# A nanobody against a TNase-like protein from Rhodobacterales

The nanobody covered a patch of helices and neighbouring loops on a TNase-like domain-containing protein from Rhodobacterales. This surface combined small hydrophobic side chains, charged residues and exposed backbone.

Target sequence: MNWRGHAEIKPDSGVGSRETDGRVTHVRDGDTIEVGGRAIRLAALDCAETGTVAGDSATRRMKSLVGGKRVTCSLSGERSYDRWLGSCRLAGGRDIANILLGEGLCTRWR

Starting nanobody (VHH): QVKLQESGGGLVQPGESLTLSCAVSVRTLSSYRMGWYRQAPGKQREMVASIISPRHINYLDSVKGRFTVSRDNTKNTVKLQMNSLKPEDTAIYYCNAKYFGISGIEEYWGQGTQVTVSS

Structure prediction before any mutation:
Amino acid sequence: MNWRGHAEIKPDSGVGSRETDGRVTHVRDGDTIEVGGRAIRLAALDCAETGTVAGDSATRRMKSLVGGKRVTCSLSGERSYDRWLGSCRLAGGRDIANILLGEGLCTRWR
Amino acid sequence: QVKLQESGGGLVQPGESLTLSCAVSVRTLSSYRMGWYRQAPGKQREMVASIISPRHINYLDSVKGRFTVSRDNTKNTVKLQMNSLKPEDTAIYYCNAKYFGISGIEEYWGQGTQVTVSS
């Protein structure tokens, strides 16, 4: 039996994290959304650039999936330019990045 | 109407290779996310590989390194090169096309082609 306990909280290793809930106010592209005006880069996703067929497909899917909806995000406390790194889930608990990965629209970031 | 036709299945020995091909009746193949799925007897259908662009390709972990998916948007074909085949790869293999439009998702399936790897 292999357990990965998610209920334990360990001291931060110099980078804080927290959950936040908010409405998606904008979809920049297939891996970057704005929640309450804050830009969040979904760390698990590597999507094609907007302006390519693949990138536009991923962006359209993200817009239809999350546009205007409330999401819950776990932010790492790290910033990349104007974006916070994190992961977000829909109200039903489904991880947004995993949805796009399962649909083959993007690849997992390494 | 989008139609998909698989070919290239057959009976092979362990360690051998097969190339599956999928002919797709569309005007613009590049607009579609293409994929290969398989279903073995008594098991659920599973995605084996997906390709939306040459740089955005996904593989099932158990086939990574052995299988290669590719697409030719000018010939409207998608191929699955299957190397180092194992008995556990025995299944019906299906070609799949998805289009993620503004107003909804369109999904299309081929009829499937049997791949049998003798044990």

Residues are numbered sequentially along each chain, without an antibody numbering scheme. Every structure and binding outcome described here came from computational prediction, not measurement.

At the start, the binder's R33 in CDR1 lay against the target's E103 and G104. In CDR2, I52 rested on the target's A54 and L105, while H56 and N58 hydrogen-bonded to the backbone of the target's A48 and C106, respectively. F100 in CDR3 met the target's R60, R61, E103 and L105. Each step mutated the binder and was compared with the running best, initially the starting design.

Step 1. H became V at position 56 in CDR2. The histidine had rested against the target's C47, A48 and T107 and hydrogen-bonded to the A48 backbone. Predicted affinity decreased sharply, and the mutation was dropped. The variant could not be placed reliably on the target. Valine is shorter and has no polar side-chain group, so this early interface may have depended on the histidine's reach or hydrogen bond.

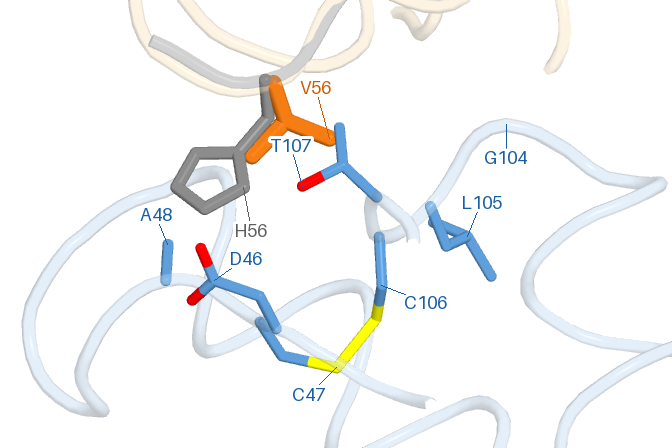
H to V at position 56, overlaid on the earlier pose near the target's C47, A48 and T107, with the old side chain gray, the new one orange and target residues blue. Dashes in these pictures mark polar contacts in a single prediction; a bond that most other predictions lack is treated as absent in the text.

Step 2. The mutations were I to T at position 52 in CDR2 and G to N at position 101 in CDR3. The isoleucine had contacted the target's A54 and L105, while the glycine only grazed its R60. The pair was expected to hurt badly and was discarded. No convincing binding mode emerged. A small, polar threonine plausibly suited that hydrophobic spot poorly, although the asparagine may have contributed.

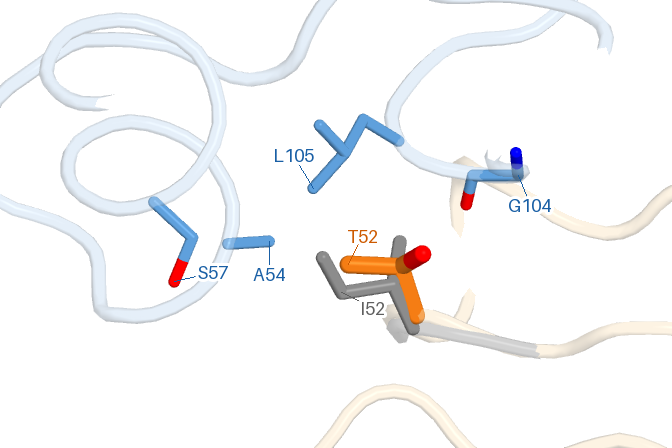
I to T at position 52, overlaid on the earlier pose near the target's A54 and L105.

Step 3. R changed to Y at position 33 in CDR1, and I to L at position 57 in CDR2. The arginine had lain on the target's G104 and hydrogen-bonded to its E103 backbone, and the isoleucine had brushed its T107. This variant underperformed by a wide margin in silico and was set aside. Its placement was uncertain. Since position 57 was peripheral, the rigid ring at position 33 seemed the likelier cause.

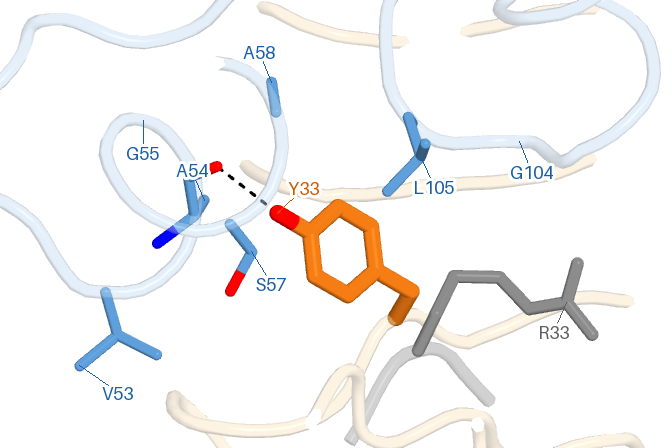
R to Y at position 33, near the target's A54, S57, G104 and L105.

Step 4. This step combined R to F at position 33 with I to E at position 105 in CDR3. The arginine had bound the target's E103 and G104, and the isoleucine had lightly touched its R61 and E103. Predicted affinity decreased steeply, so neither mutation stayed. Again there was no dependable pose. The ring may have fitted badly, or the new glutamate may have been repelled by the target's E103.

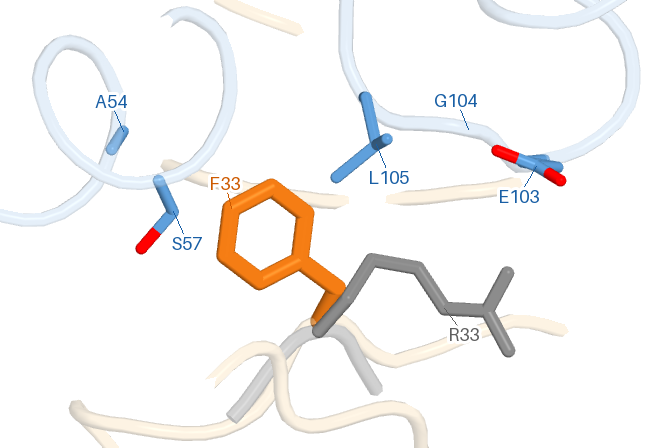
R to F at position 33, near the target's E103, G104 and L105.

Step 5. R became L at position 33, and I became F at position 52. The old residues had contacted the target's E103 and G104, and its A54 and L105, respectively. Predicted affinity increased, and both mutations entered the running best. L33 gave up the hydrogen bond but stayed on the target's G104, while F52 extended its contacts to the target's V53 and S57. The binder's M47 and N58 also engaged the target's G104, and F100 reached its S57. Broader hydrophobic packing probably explained the gain, though neither mutation could be credited separately.

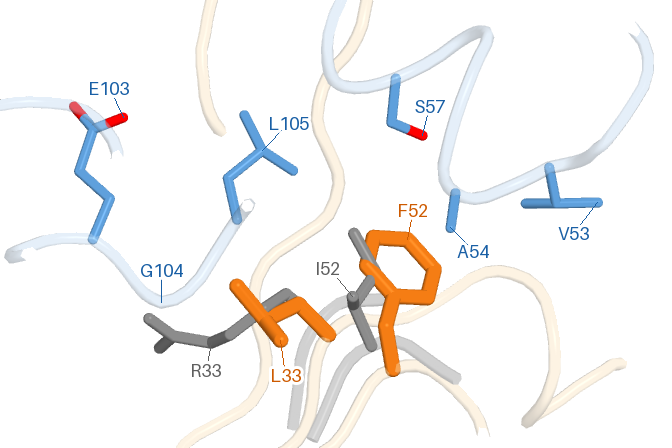
I to F at position 52 and R to L at position 33, with the target's V53, A54, S57, G104 and L105.

Step 6. S changed to G at position 50 in CDR2, and G to A at position 101. The old residues had only skimmed the target's G104 and R60, respectively. Together the mutations were expected to hurt considerably, and they were abandoned. G50 had no consistent contact with the target, and A101 still only grazed its R60. These small differences did not explain so large a decline.

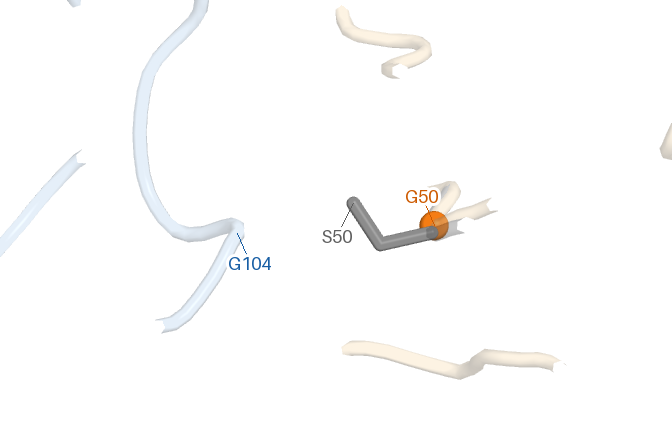
S to G at position 50, beside the target's G104.

Step 7. The mutations were N to R at position 58 in CDR2 and G to S at position 101. The asparagine had hydrogen-bonded to the target's backbone at G104 and C106 and rested on T107, while the glycine had brushed its R60. In silico, the variant greatly underperformed the running best, which was retained. R58 touched the target's G104 and bonded to its L101 backbone instead, and S101 remained marginal. The binder's I102 gained a backbone bond to the target's S64, but M47, F52 and F100 all lost packing. The long arginine may have displaced the binder where a short amide had fitted.

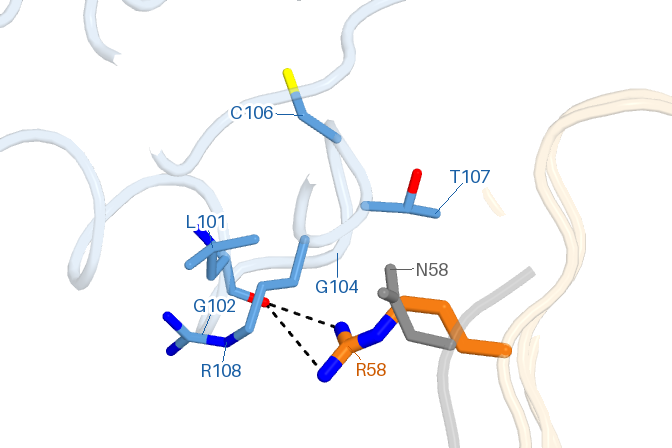
N to R at position 58, near the target's L101, G104, C106 and T107.

Step 8. F became Y at position 100 in CDR3. The phenylalanine had lain against the target's S57, R61, E103 and L105, with its backbone hydrogen-bonded to R60. The mutation was expected to help and joined the running best. Y100 kept the backbone bond and the packing against the target's S57, R61 and L105, and it now hydrogen-bonded to E103. Tyrosine differs from phenylalanine only by a hydroxyl, so that bond was the likely source of the gain.

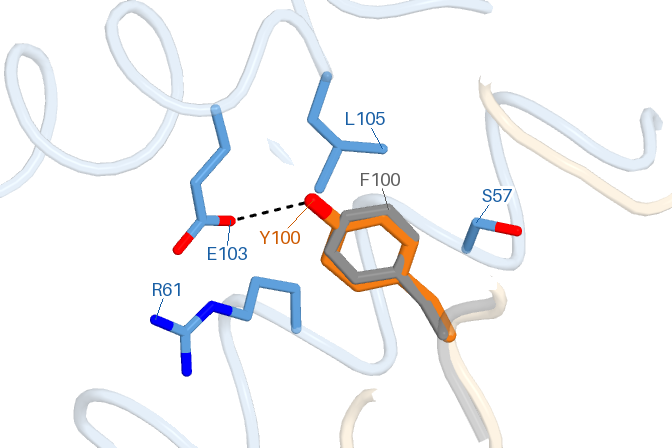
F to Y at position 100, among the target's S57, R61, E103 and L105.

Step 9. L changed to Y at position 33, and Y to F at position 100. The leucine had contacted the target's G104 and L105, and the tyrosine had bound its S57, R60, R61, E103 and L105. A large decrease in predicted affinity ruled the pair out. The variant had no trustworthy pose. It differed from the step 5 design only by Y33, which suggested that the ring fitted poorly there.

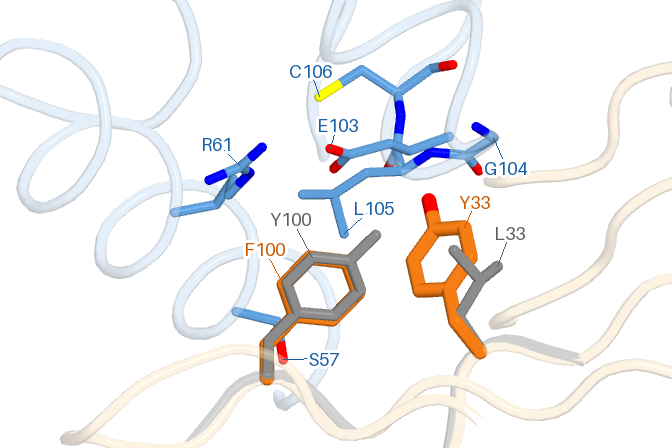
Y to F at position 100 and L to Y at position 33, overlaid on the earlier pose near the target's R61, E103, G104 and L105.

Step 10. S became D at position 31 in CDR1, where the serine had just reached the target's V53. Predicted affinity was essentially unchanged, and the serine was kept. The aspartate touched the same valine just as lightly, probably leaving its charge outside the interface proper.

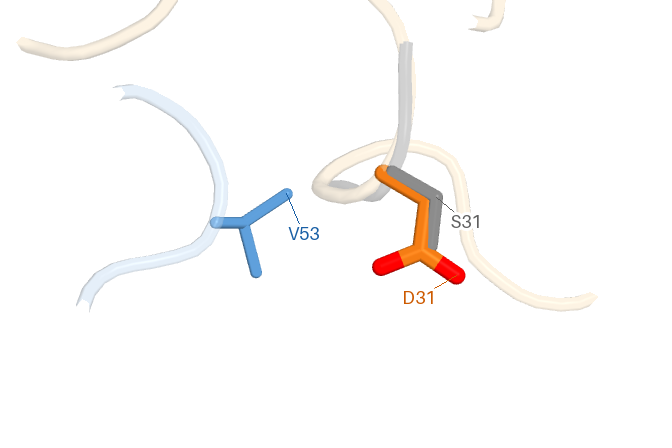
S to D at position 31, beside the target's V53.

Step 11. This step paired L to R at position 33 with N to T at position 58. The leucine had rested on the target's G104 and L105, and the asparagine had touched its T107 and bonded to its G104 and C106 backbone. The pair was expected to hurt severely and was not adopted. No reliable complex was obtained. Arginine may no longer have fitted beside the binder's F52, or threonine may have been too short to replace the asparagine's bonds.

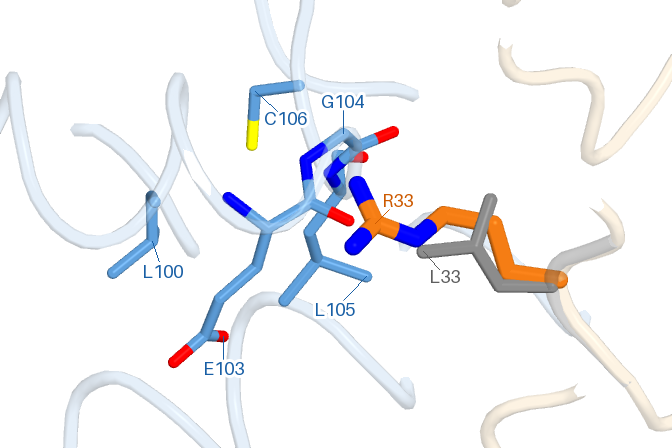
L to R at position 33, overlaid on the earlier pose near the target's E103, G104 and L105.

Step 12. H changed to V at position 56, and G to Q at position 101. The histidine now lay against the target's C47, A48 and T107, without its original hydrogen bond, and the glycine grazed the target's R60. The variant outperformed the running best in silico and replaced it. V56 settled on the target's C106, Q101 remained at the margin, and the binder's M47, S50 and N58 lost contacts with the target's G104. The contacts did not account for the gain. The contrast with step 1 suggested that the valine's effect depended on the rest of the binder, whether on earlier mutations or on the accompanying glutamine.

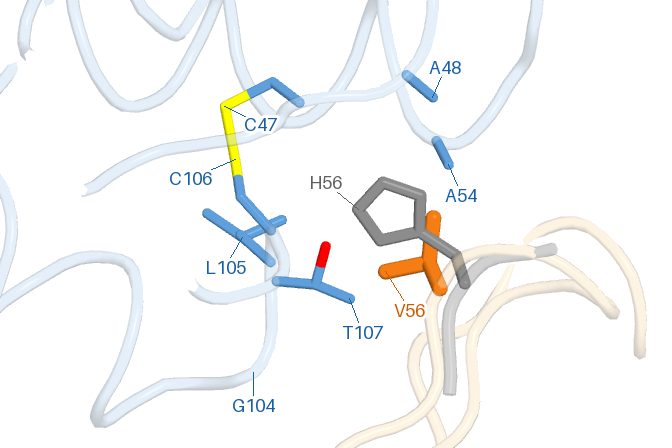
H to V at position 56, near the target's C47, A48, C106 and T107.

Step 13. L became F at position 33, where the leucine had contacted the target's G104 and L105. Predicted affinity decreased markedly, so the leucine stayed. F33 lay on the target's A54, S57 and L105, while the binder's F52 lost S57 and L105 and its V56 lost C106. New contacts from the binder's Y37 and K98 to the target's G102 and E103 evidently did not compensate. The ring appeared to compete with F52 for the same surface.

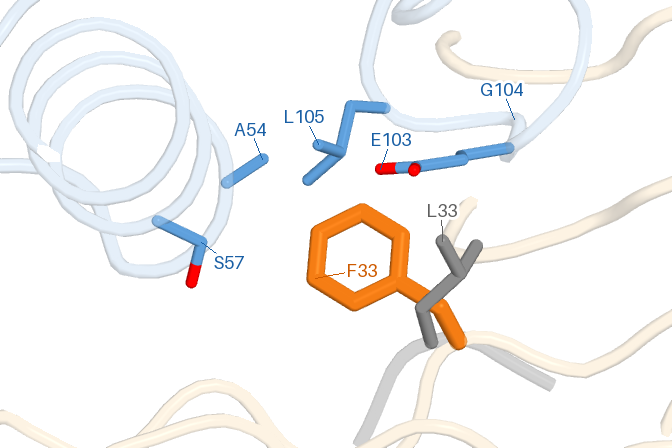
L to F at position 33, near the target's A54, S57, G104 and L105.

Step 14. S changed to N at position 31, replacing a serine that had skimmed the target's V53. The variant performed about level with the running best in silico and was not carried forward. Asparagine made the same faint contact, supporting the idea that this position contributed little.

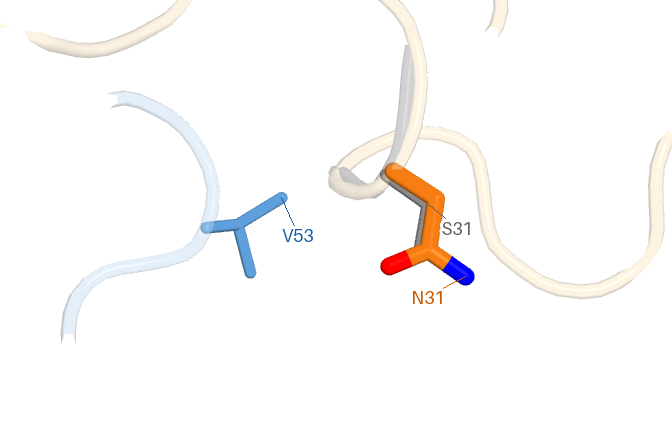
S to N at position 31, beside the target's V53.

Step 15. The mutations were F to Y at position 52 and V to I at position 56. The phenylalanine had covered the target's V53, A54, S57 and L105, and the valine had touched its C106. They were expected to hurt substantially and were discarded. Y52 kept its packing and added a hydrogen bond to the target's S57, while I56 reached the target's A48 and T107 as well. The richer contacts did not explain the result, though crowding or the cost of burying a hydroxyl was possible.

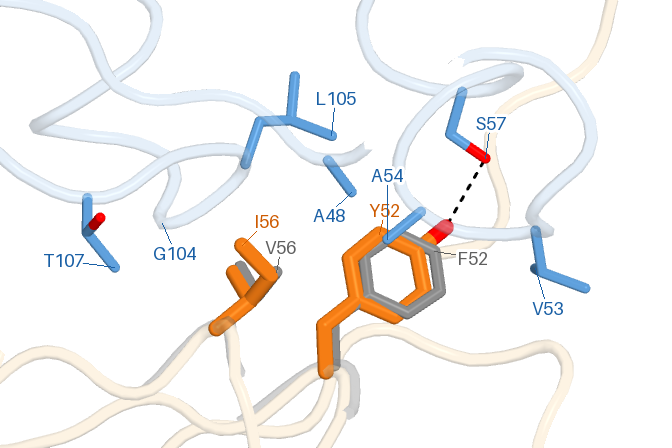
F to Y at position 52 and V to I at position 56, with the target's A48, A54, S57, L105 and T107.

Step 16. F became L at position 52, and Y became F at position 100. The phenylalanine had covered the target's V53, A54, S57 and L105, and the tyrosine had bound its S57, R60, R61, E103 and L105. The variant underperformed heavily in silico, leaving the running best in place. L52 lost the target's V53, and F100 lost its S57 and E103. The binder's L33, N58 and I105 also lost packing, although its I102 reached the target's K63. The smaller side chain and the missing hydroxyl probably both loosened the interface.

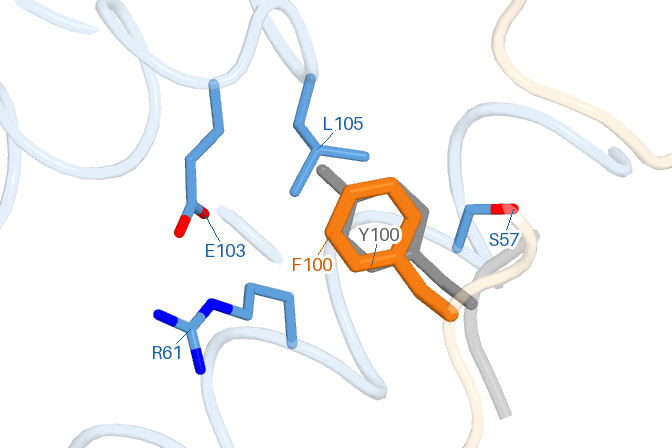
Y to F at position 100, among the target's S57, R61, E103 and L105.

Step 17. Y changed to H at position 100, and I to V at position 102, both in CDR3. The tyrosine had packed on the target's S57, R61 and L105 and bonded to R60 and E103, while the isoleucine had rested on R60. Predicted affinity decreased strongly, and both mutations were dropped. H100 lost the target's R61 and E103, V102 only brushed its R60, and the binder's I105 came away from R61. The shorter side chains probably could not span this surface.

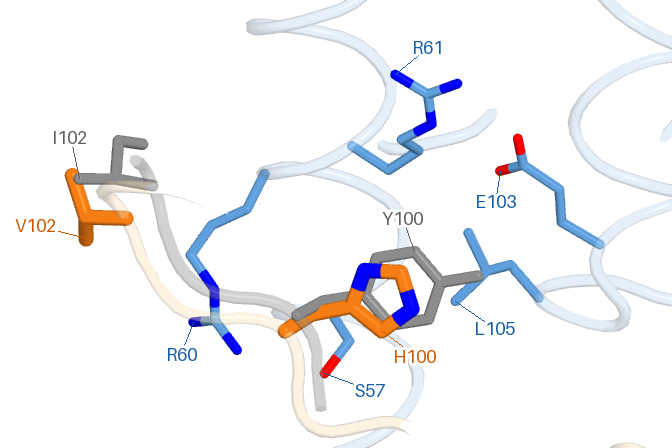
Y to H at position 100 and I to V at position 102, with the target's S57, R60, R61, E103 and L105.

Step 18. K became R at position 98, and I became L at position 102, both in CDR3. The lysine had grazed the target's E103, and the isoleucine had lain on its R60. The pair was expected neither to help nor to hurt appreciably, and the running best stood. R98 hydrogen-bonded to the target's E103 backbone, while L102 shifted to the target's K63. The changes may have offset each other, or both may have mattered little.

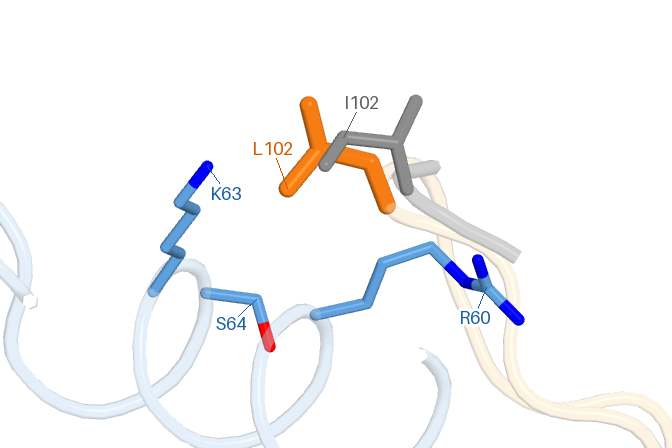
I to L at position 102, near the target's R60, K63 and S64.

The overall best was the design from step 12, which carried L33, F52, V56, Y100 and Q101. It far outperformed the starting nanobody in silico, and its interface was predicted with confidence.

Final sequence: QVKLQESGGGLVQPGESLTLSCAVSVRTLSSYLMGWYRQAPGKQREMVASIFSPRVINYLDSVKGRFTVSRDNTKNTVKLQMNSLKPEDTAIYYCNAKYYQISGIEEYWGQGTQVTVSS

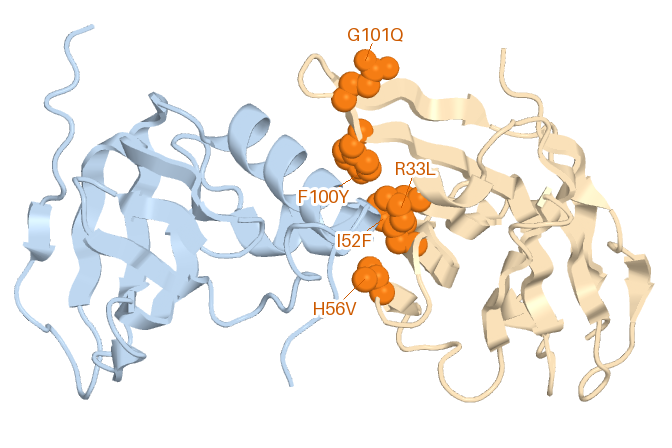
The final complex, with the target pale blue, the binder pale orange and the side chains that differ from the start as orange spheres.

The predictions favored a binder built around the target's L105, with L33, F52 and Y100 all packed against it. Position 52 did best with a nonpolar aromatic ring that also covered the target's V53, A54 and S57. Next to it, position 33 suited a medium-sized aliphatic side chain over the target's G104. Position 100 favored tyrosine, whose ring lay on the target's S57 and R61 while its hydroxyl could reach E103 and its backbone bonded to R60. Position 58 suited a short amide bonded to the target's C106 backbone. The binder's I102 and I105 added packing on the target's R60 and R61, respectively.

The predictions argued most clearly against aromatic rings at position 33. Variants with smaller or hydroxyl-bearing residues at position 52, arginine or threonine at 58, or histidine at 100 also fared poorly, although each carried a second mutation. Position 31 tolerated the polar replacements tried, and valine at 56 was favored only in the later background, together with Q101. Overall, the predictions favored side chains that shared the surface around the target's L105 without crowding one another, and extra contacts alone did not ensure higher predicted affinity.